The target is the Na+-translocating membrane potential-generating system MpsC domain-containing protein from the Terrabacteria group.

Target sequence: MGDSKRGRELQFANLVRSYRKNHIGKGPEKIKITFSGNWAIAHMSGNLSPVERFIASSEQGRMMIWQARTHMIKELYSQTRPKEMEELVGAKFVQLFTDINVEKDETVSVFVFDRPIDGSDTMHTI

Starting nanobody, numbered sequentially along the chain: EVQLVESGGGLVQPGGSLRLSCAASGFSESDIGTGWFRQAPGQEREFVAAILRLTGQTDYSDSAEGRFTISRDNAKNTVYLQMNSLKPEDTGVYFCARRFLDDQFQRYTVWGQGTQVTVSS

The predicted pose of the binder on its target:
């Protein structure tokens, strides 16, 4: 029973954690995924590594973290297409919208796909 | 072009085991998964199990859960269905099918010809 919308949202969350760990070095401590139409919406917290938290103690450091966690992450996903996420939802990845509140260490991301992903029973359909 | 051939079917007594194989020839970069379906005489094909190509995530019908195990060997381009504790109700023709990321509505569009499984005393 891993093909329900809720089950796929939980599995998508695990893929986001793995992708972030593999490409950035750390995944979020908390993540919740909601599928809505063509979007996978991620609410994440506890994203920053200890080094990033140290860097974020200054205004210039917070700006650098913000740029990394927005612009550079969007570029990473465009260069390193998230094939496992595409496989799970059965749709091609289009782009990422993402922003972070560095002081609170909270991120909202929207993974945009080329077709709706919020249906159920996708592996069962003939 | 991808073509699928099932094998491993046969006659077995209740409680027995069989291992089905779904061998694929050819490759498509948009291949995302393989499903097993079965059809008893006079009935519609019904879902049995599926496995995703990259992640290896699996799903099972209620009747298959706990008794059947789907697995894959990507190097051999082959998917397996291990069927244990077989019951007469499992009798039917078993088909494997492949689905692709580019296909509309995420449907299985390539099918094998099937292998017969018969569970009887």
């Amino acid at each position: 029973m891993g093909d329900s919308k809720r089950g796929r949202e939980l599995q998508f969350a695990n893929l986001v954690r793995s992708y972030r760990k593999n490409h950035i070095g750390k995944g979020p401590e908390k993540i919740k995924i909601t599928f809505s139409g063509n979007w996978a919406i991620a609410h994440m917290s506890g994203n920053l590594s200890p080094v990033e938290r140290f860097i974020a103690s200054s205004e210039q450091g917070r700006m650098m973290i913000w740029q990394a966690r927005t612009h550079m992450i969007k570029e990473l996903y465009s260069q390193t297409r998230p094939k496992e996420m595409e496989e799970l939802v059965g749709a091609k990845f289009v782009q990422l919208f993402t922003d972070i509140n560095v002081e609170k260490d909270e991120t909202v991301s929207v993974f945009v796909f080329d077709r709706p992903i919020d249906g159920s029973d996708t592996m069962h359909t003939i | 072009e991808v073509q699928l051939v099932e094998s491993g079917g046969g006659l077995v007594q209740p409680g027995g085991s069989l291992r089905l194989s779904c061998a694929a020839s050819g490759f498509s970069e948009s291949d995302i998964g393989t499903g097993w379906f079965r059809q008893a005489p006079g009935q519609e094909r019904e879902f049995v199990a599926a496995i995703l190509r990259l992640t290896g995530q699996t799903d099972y019908s209620d009747s298959a859960e706990g008794r059947f195990t789907i697995s894959r060997d990507n190097a051999k381009n082959t998917v397996y269905l291990q069927m244990n504790s077989l019951k007469p109700e499992d009798t039917g023709v078993y088909f494997c099918a492949r689905r692709f990321l580019d296909d509309q509505f995420q449907r299985y569009t390539v099918w094998g010809q099937g292998t017969q499984v018969t569970v009887s005393s």

The structures and effects we discuss are a model's predictions, plausible but untested by experiment.

## Mutant 1: positions 53 and 57

We begin in the binder's CDR2 with R53G + Q57F, a pair predicted to be neutral. Gly53 keeps the backbone hydrogen bond to target Glu87, which needs no side chain. Phe57 gives up a hydrogen bond to target Gln11 but rests against it and Leu15. Gains and losses may cancel, and the starting design remains our baseline.

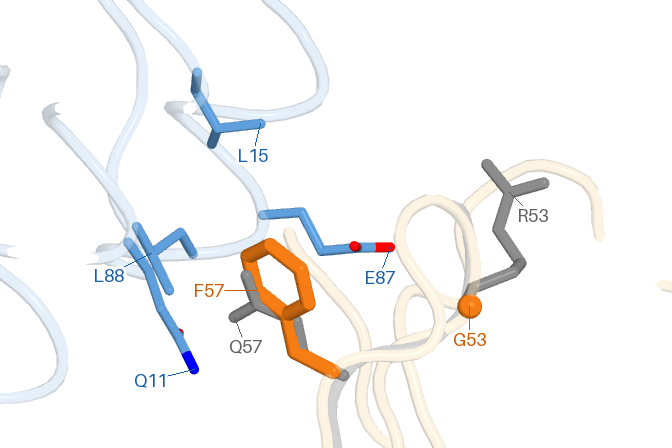
R53G + Q57F near Gln11, Leu15 and Glu87, with old side chains gray, new ones orange and target residues blue. These views use one predicted model apiece and draw its polar contacts as dashes; only those that persist from model to model count as bonds in the text.

## Mutant 2: position 103

With D103I in CDR3, predicted affinity falls sharply. Asp103 hydrogen-bonds through its backbone to target Arg115, whereas the mutant cannot be placed reliably. Isoleucine has the same backbone atoms, so the trouble may be a greasy, branched side chain in a charged neighborhood.

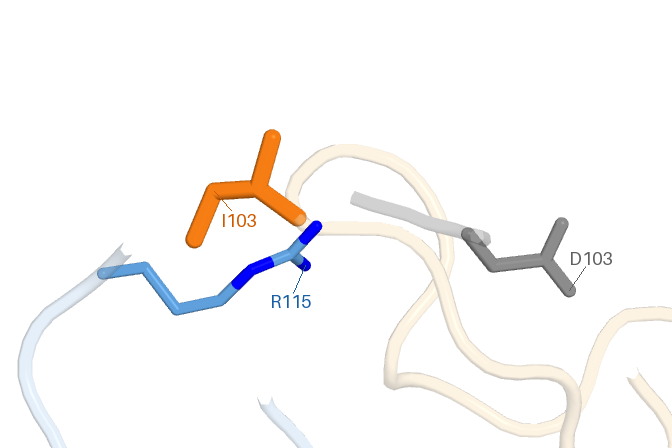
D103I laid onto the baseline pose, beside target Arg115.

## Mutant 3: position 57

Q57Y, in CDR2, is predicted to be beneficial and becomes the baseline. Tyrosine loses glutamine's hydrogen bond to target Gln11 but still lies against that residue, while binder Arg107 picks up target Thr125. The broad ring may cover this helix better. Phenylalanine came paired with another swap, so we cannot tell whether the hydroxyl matters.

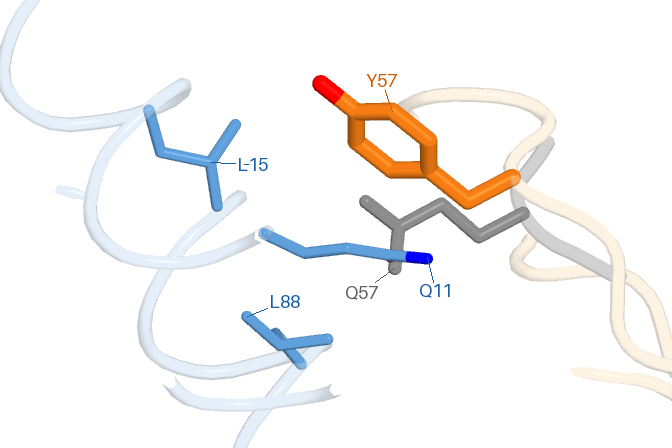
Q57Y with target Gln11, Leu15 and Leu88.

## Mutant 4: position 50

A50M, also in CDR2, leaves predicted affinity about level, so we keep alanine. Either side chain touches target Met123, but with methionine here, binder Asp59 loses its own contact with Met123. The extra bulk seems to add nothing overall.

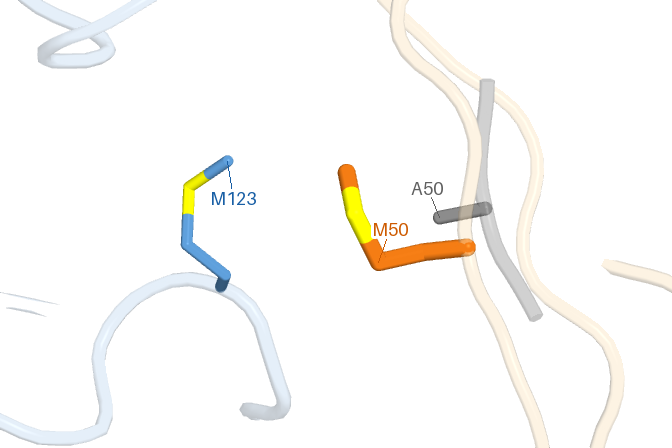
A50M beside target Met123.

## Mutant 5: position 99

The CDR3 swap R99Y is predicted to be strongly deleterious. Arg99 leans on target Thr122 and hydrogen-bonds to its backbone; with tyrosine, no convincing complex emerges. A rigid ring probably cannot reproduce the reach of arginine's flexible hydrogen-bond donor.

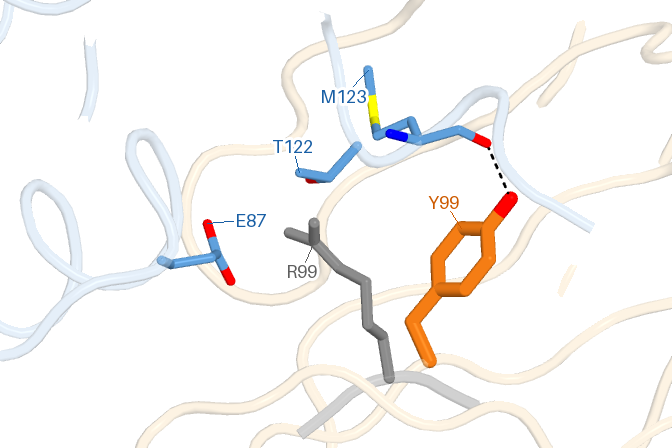
R99Y with target Glu87, Thr122 and Met123.

## Mutant 6: position 59

Predicted affinity falls steeply with D59L in CDR2. Asp59 touches target Met123 and hydrogen-bonds to His124. Leucine, which cannot make that bond, meets target Arg8 instead, and the whole binder shifts. This suggests that the polar contact helps hold the nanobody in register.

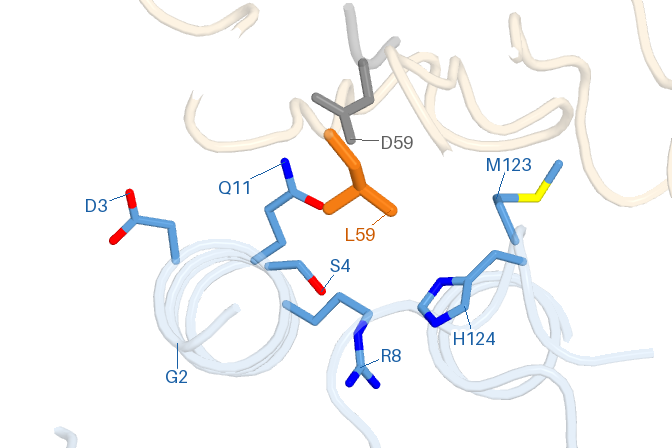
D59L among target Arg8, Gln11, Met123 and His124.

## Mutant 7: positions 52 and 57

Together, L52E + Y57V are predicted to be highly deleterious. In the baseline's CDR2, Leu52 nestles among target Glu87, Leu88 and Met123, and Tyr57 covers Gln11. The mutant's placement is uncertain. A carboxylate beside Glu87 is a plausible culprit, but so is losing the ring.

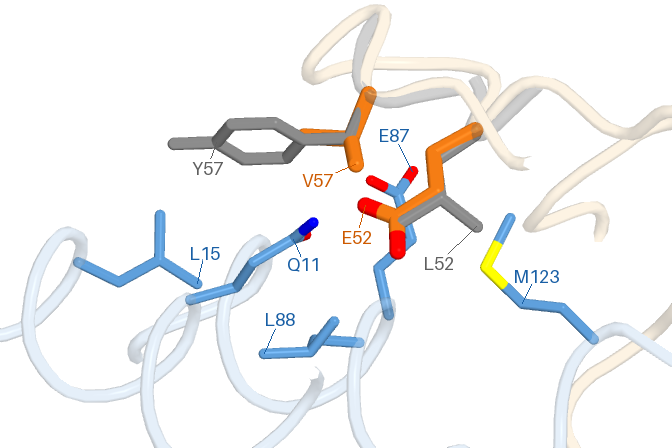
L52E + Y57V laid onto the baseline pose, with target Gln11, Glu87, Leu88 and Met123.

## Mutant 8: position 52

What about L52R alone? Predicted affinity falls a long way, and the model finds no dependable pose. A positive charge might seem to suit target Glu87, but leucine also touches Leu88 and Met123. Both mutants at this position fit a preference for a nonpolar side chain.

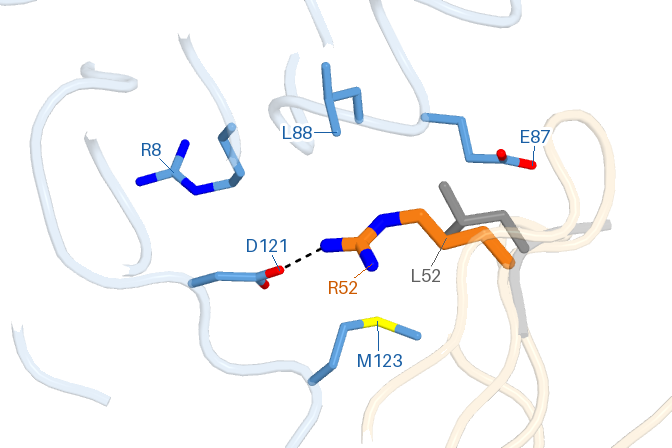
L52R near target Arg8, Glu87, Leu88 and Met123.

## Mutant 9: position 106

With Q106P in CDR3, predicted affinity rises, and we carry the swap forward. Glutamine hydrogen-bonds to the backbone of target Gly90 and touches Arg115; proline drops the bond and sits against both. Binder Arg99 also gains contact with target Met123, although Arg107 leaves the target's tail. Proline's ring may steady the loop in a suitable shape.

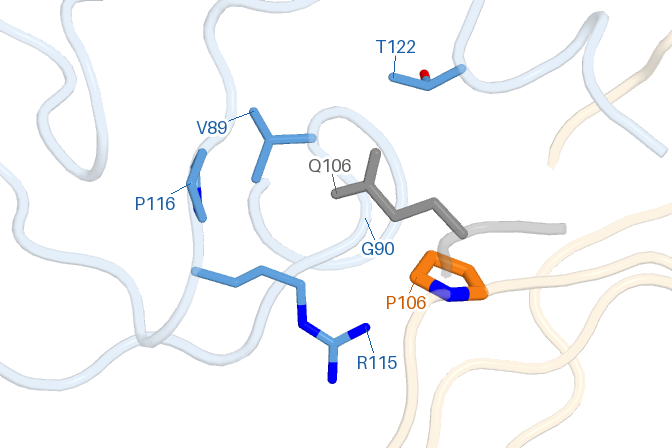
Q106P with target Gly90, Arg115 and Thr122.

## Mutant 10: position 106

At the same spot, P106D is predicted to be deleterious. Aspartate only grazes target Gly90, Arg115 and Thr122, where proline fits closely against the first two. Shape appears to count for more here than a charge complementary to Arg115.

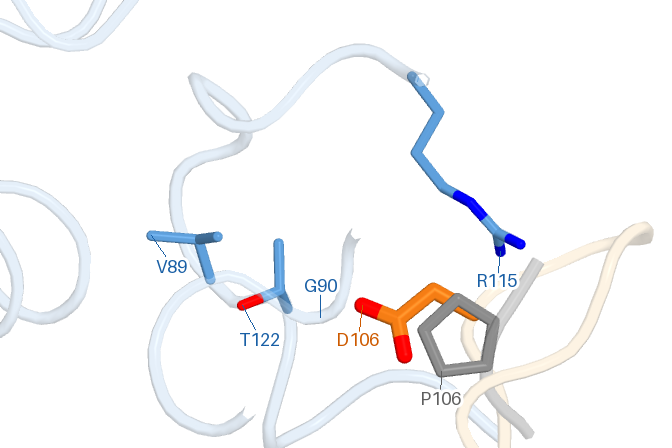
P106D with target Gly90, Arg115 and Thr122.

## Mutant 11: position 32

We move to CDR1 for I32H, and predicted affinity falls. Histidine keeps isoleucine's contact with target Glu87 and even adds a hydrogen bond to its backbone, while binder Leu101 loses target Ala91. The contacts do not clearly explain this result.

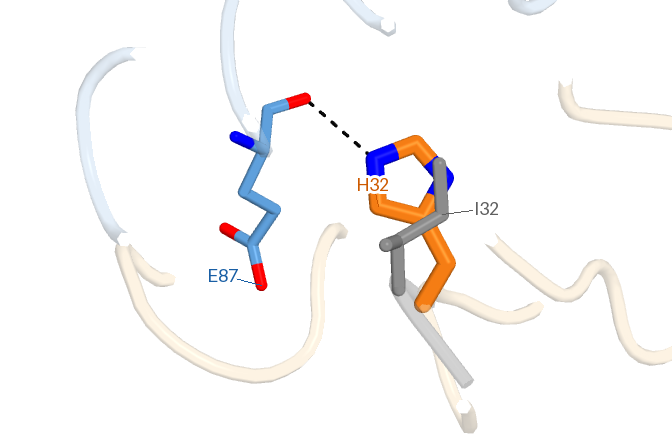
I32H beside target Glu87.

## Mutant 12: position 55

T55N, back in CDR2, is predicted to be severely deleterious. Thr55 touches target Leu15 and Glu84, and hydrogen-bonds to Glu87 through both backbone and side chain. With asparagine, the model cannot settle on a pose. Polarity alone seems insufficient; the site probably needs threonine's compact shape and hydroxyl placement.

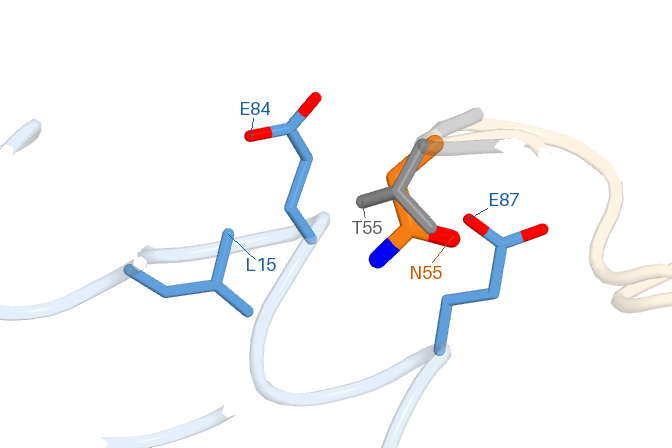
T55N with target Leu15, Glu84 and Glu87.

## Mutant 13: position 104

For Q104W in CDR3, predicted affinity falls sharply. The backbone hydrogen bond to target Arg115 survives, but binder Tyr57 loses target Leu88, and binder Leu101 loses target Glu86. The bulky indole may disturb how the binder sits, though the local contact does not explain so large a drop.

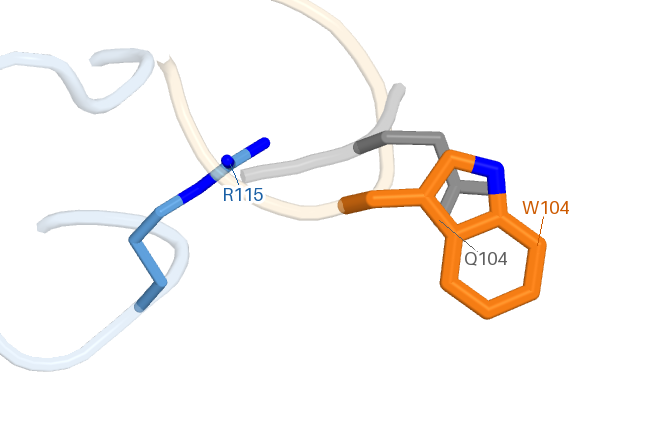
Q104W beside target Arg115.

## Mutant 14: position 101

Nearby, L101Y is predicted to be strongly deleterious. Leucine fits against target Glu86, Gly90, Ala91 and Lys92. Tyrosine retains only Gly90 and Lys92, and the salt bridge from binder Asp103 to Lys92 disappears. A long, flat ring seems a poor match for this patch.

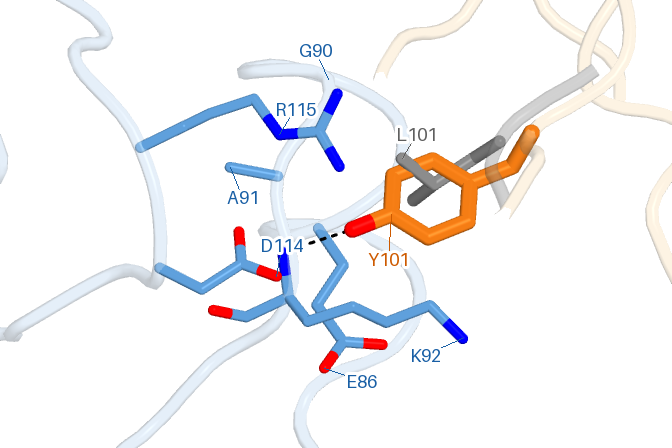
L101Y with target Glu86, Gly90, Ala91 and Lys92.

## Mutant 15: positions 101 and 103

With L101R + D103E, predicted affinity falls far below the baseline. Arg101 merely brushes target Glu86 and Lys92, while Glu103 lacks aspartate's salt bridge to Lys92 and scarcely reaches Arg115. Close packing and charge pairing go together, so we cannot apportion the blame.

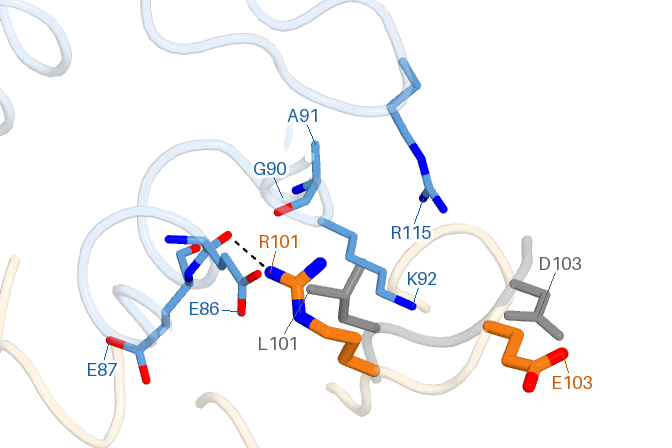
L101R + D103E with target Glu86, Lys92 and Arg115.

## Mutant 16: positions 104 and 105

The CDR3 pair Q104S + F105G is predicted to be beneficial and joins the baseline. Ser104 keeps the backbone hydrogen bond to target Arg115, which position 105 hardly touches before or after. No new contact accounts for the gain. Smaller side chains may let the loop settle more easily, but neither swap is tested alone.

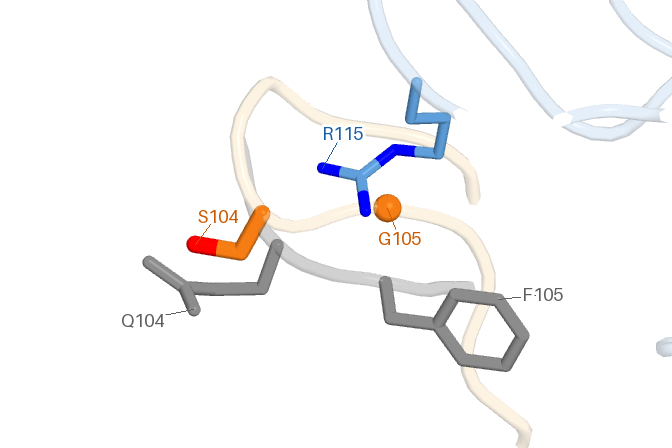
Q104S + F105G beside target Arg115.

## What the predictions favor

The best design of the series carries Q57Y + Q104S + F105G + Q106P, and its predicted affinity is far above that of the start.

Its sequence is: EVQLVESGGGLVQPGGSLRLSCAASGFSESDIGTGWFRQAPGQEREFVAAILRLTGYTDYSDSAEGRFTISRDNAKNTVYLQMNSLKPEDTGVYFCARRFLDDSGPRYTVWGQGTQVTVSS

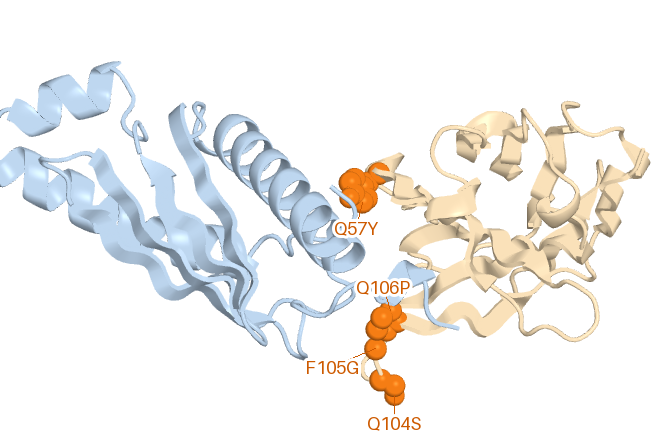
The whole final complex, with the target pale blue, the binder pale orange and the side chains that differ from the start as orange spheres.

The predictions favor a binder that grips the target helix around Glu87 with CDR2, using the backbone of residues 53 to 55 and the hydroxyl of Thr55. Beside these, they favor nonpolar Leu52 and a tyrosine at 57, which in the final complex contacts target Arg8, Gln11, Leu88 and Met123. In CDR1, isoleucine is preferred to histidine at 32.

Along the target's tail, the modelled interface uses hydrogen bonds from binder Arg99 to Thr122, Tyr108 to Met123 and Asp59 to His124. The framework aromatics Phe37, Phe47 and Trp111 also cradle this tail, though they, like Tyr108, are never varied.

In CDR3, the predictions favor Leu101 against target Gly90 to Lys92, Asp103 paired with that lysine, small residues at 104 and 105 taken together, and proline at 106. They argue against charge at 52, bulky rings at 99, 101 or 104, hydrophobic replacements for the aspartates at 59 and 103, and even the modest change to asparagine at 55.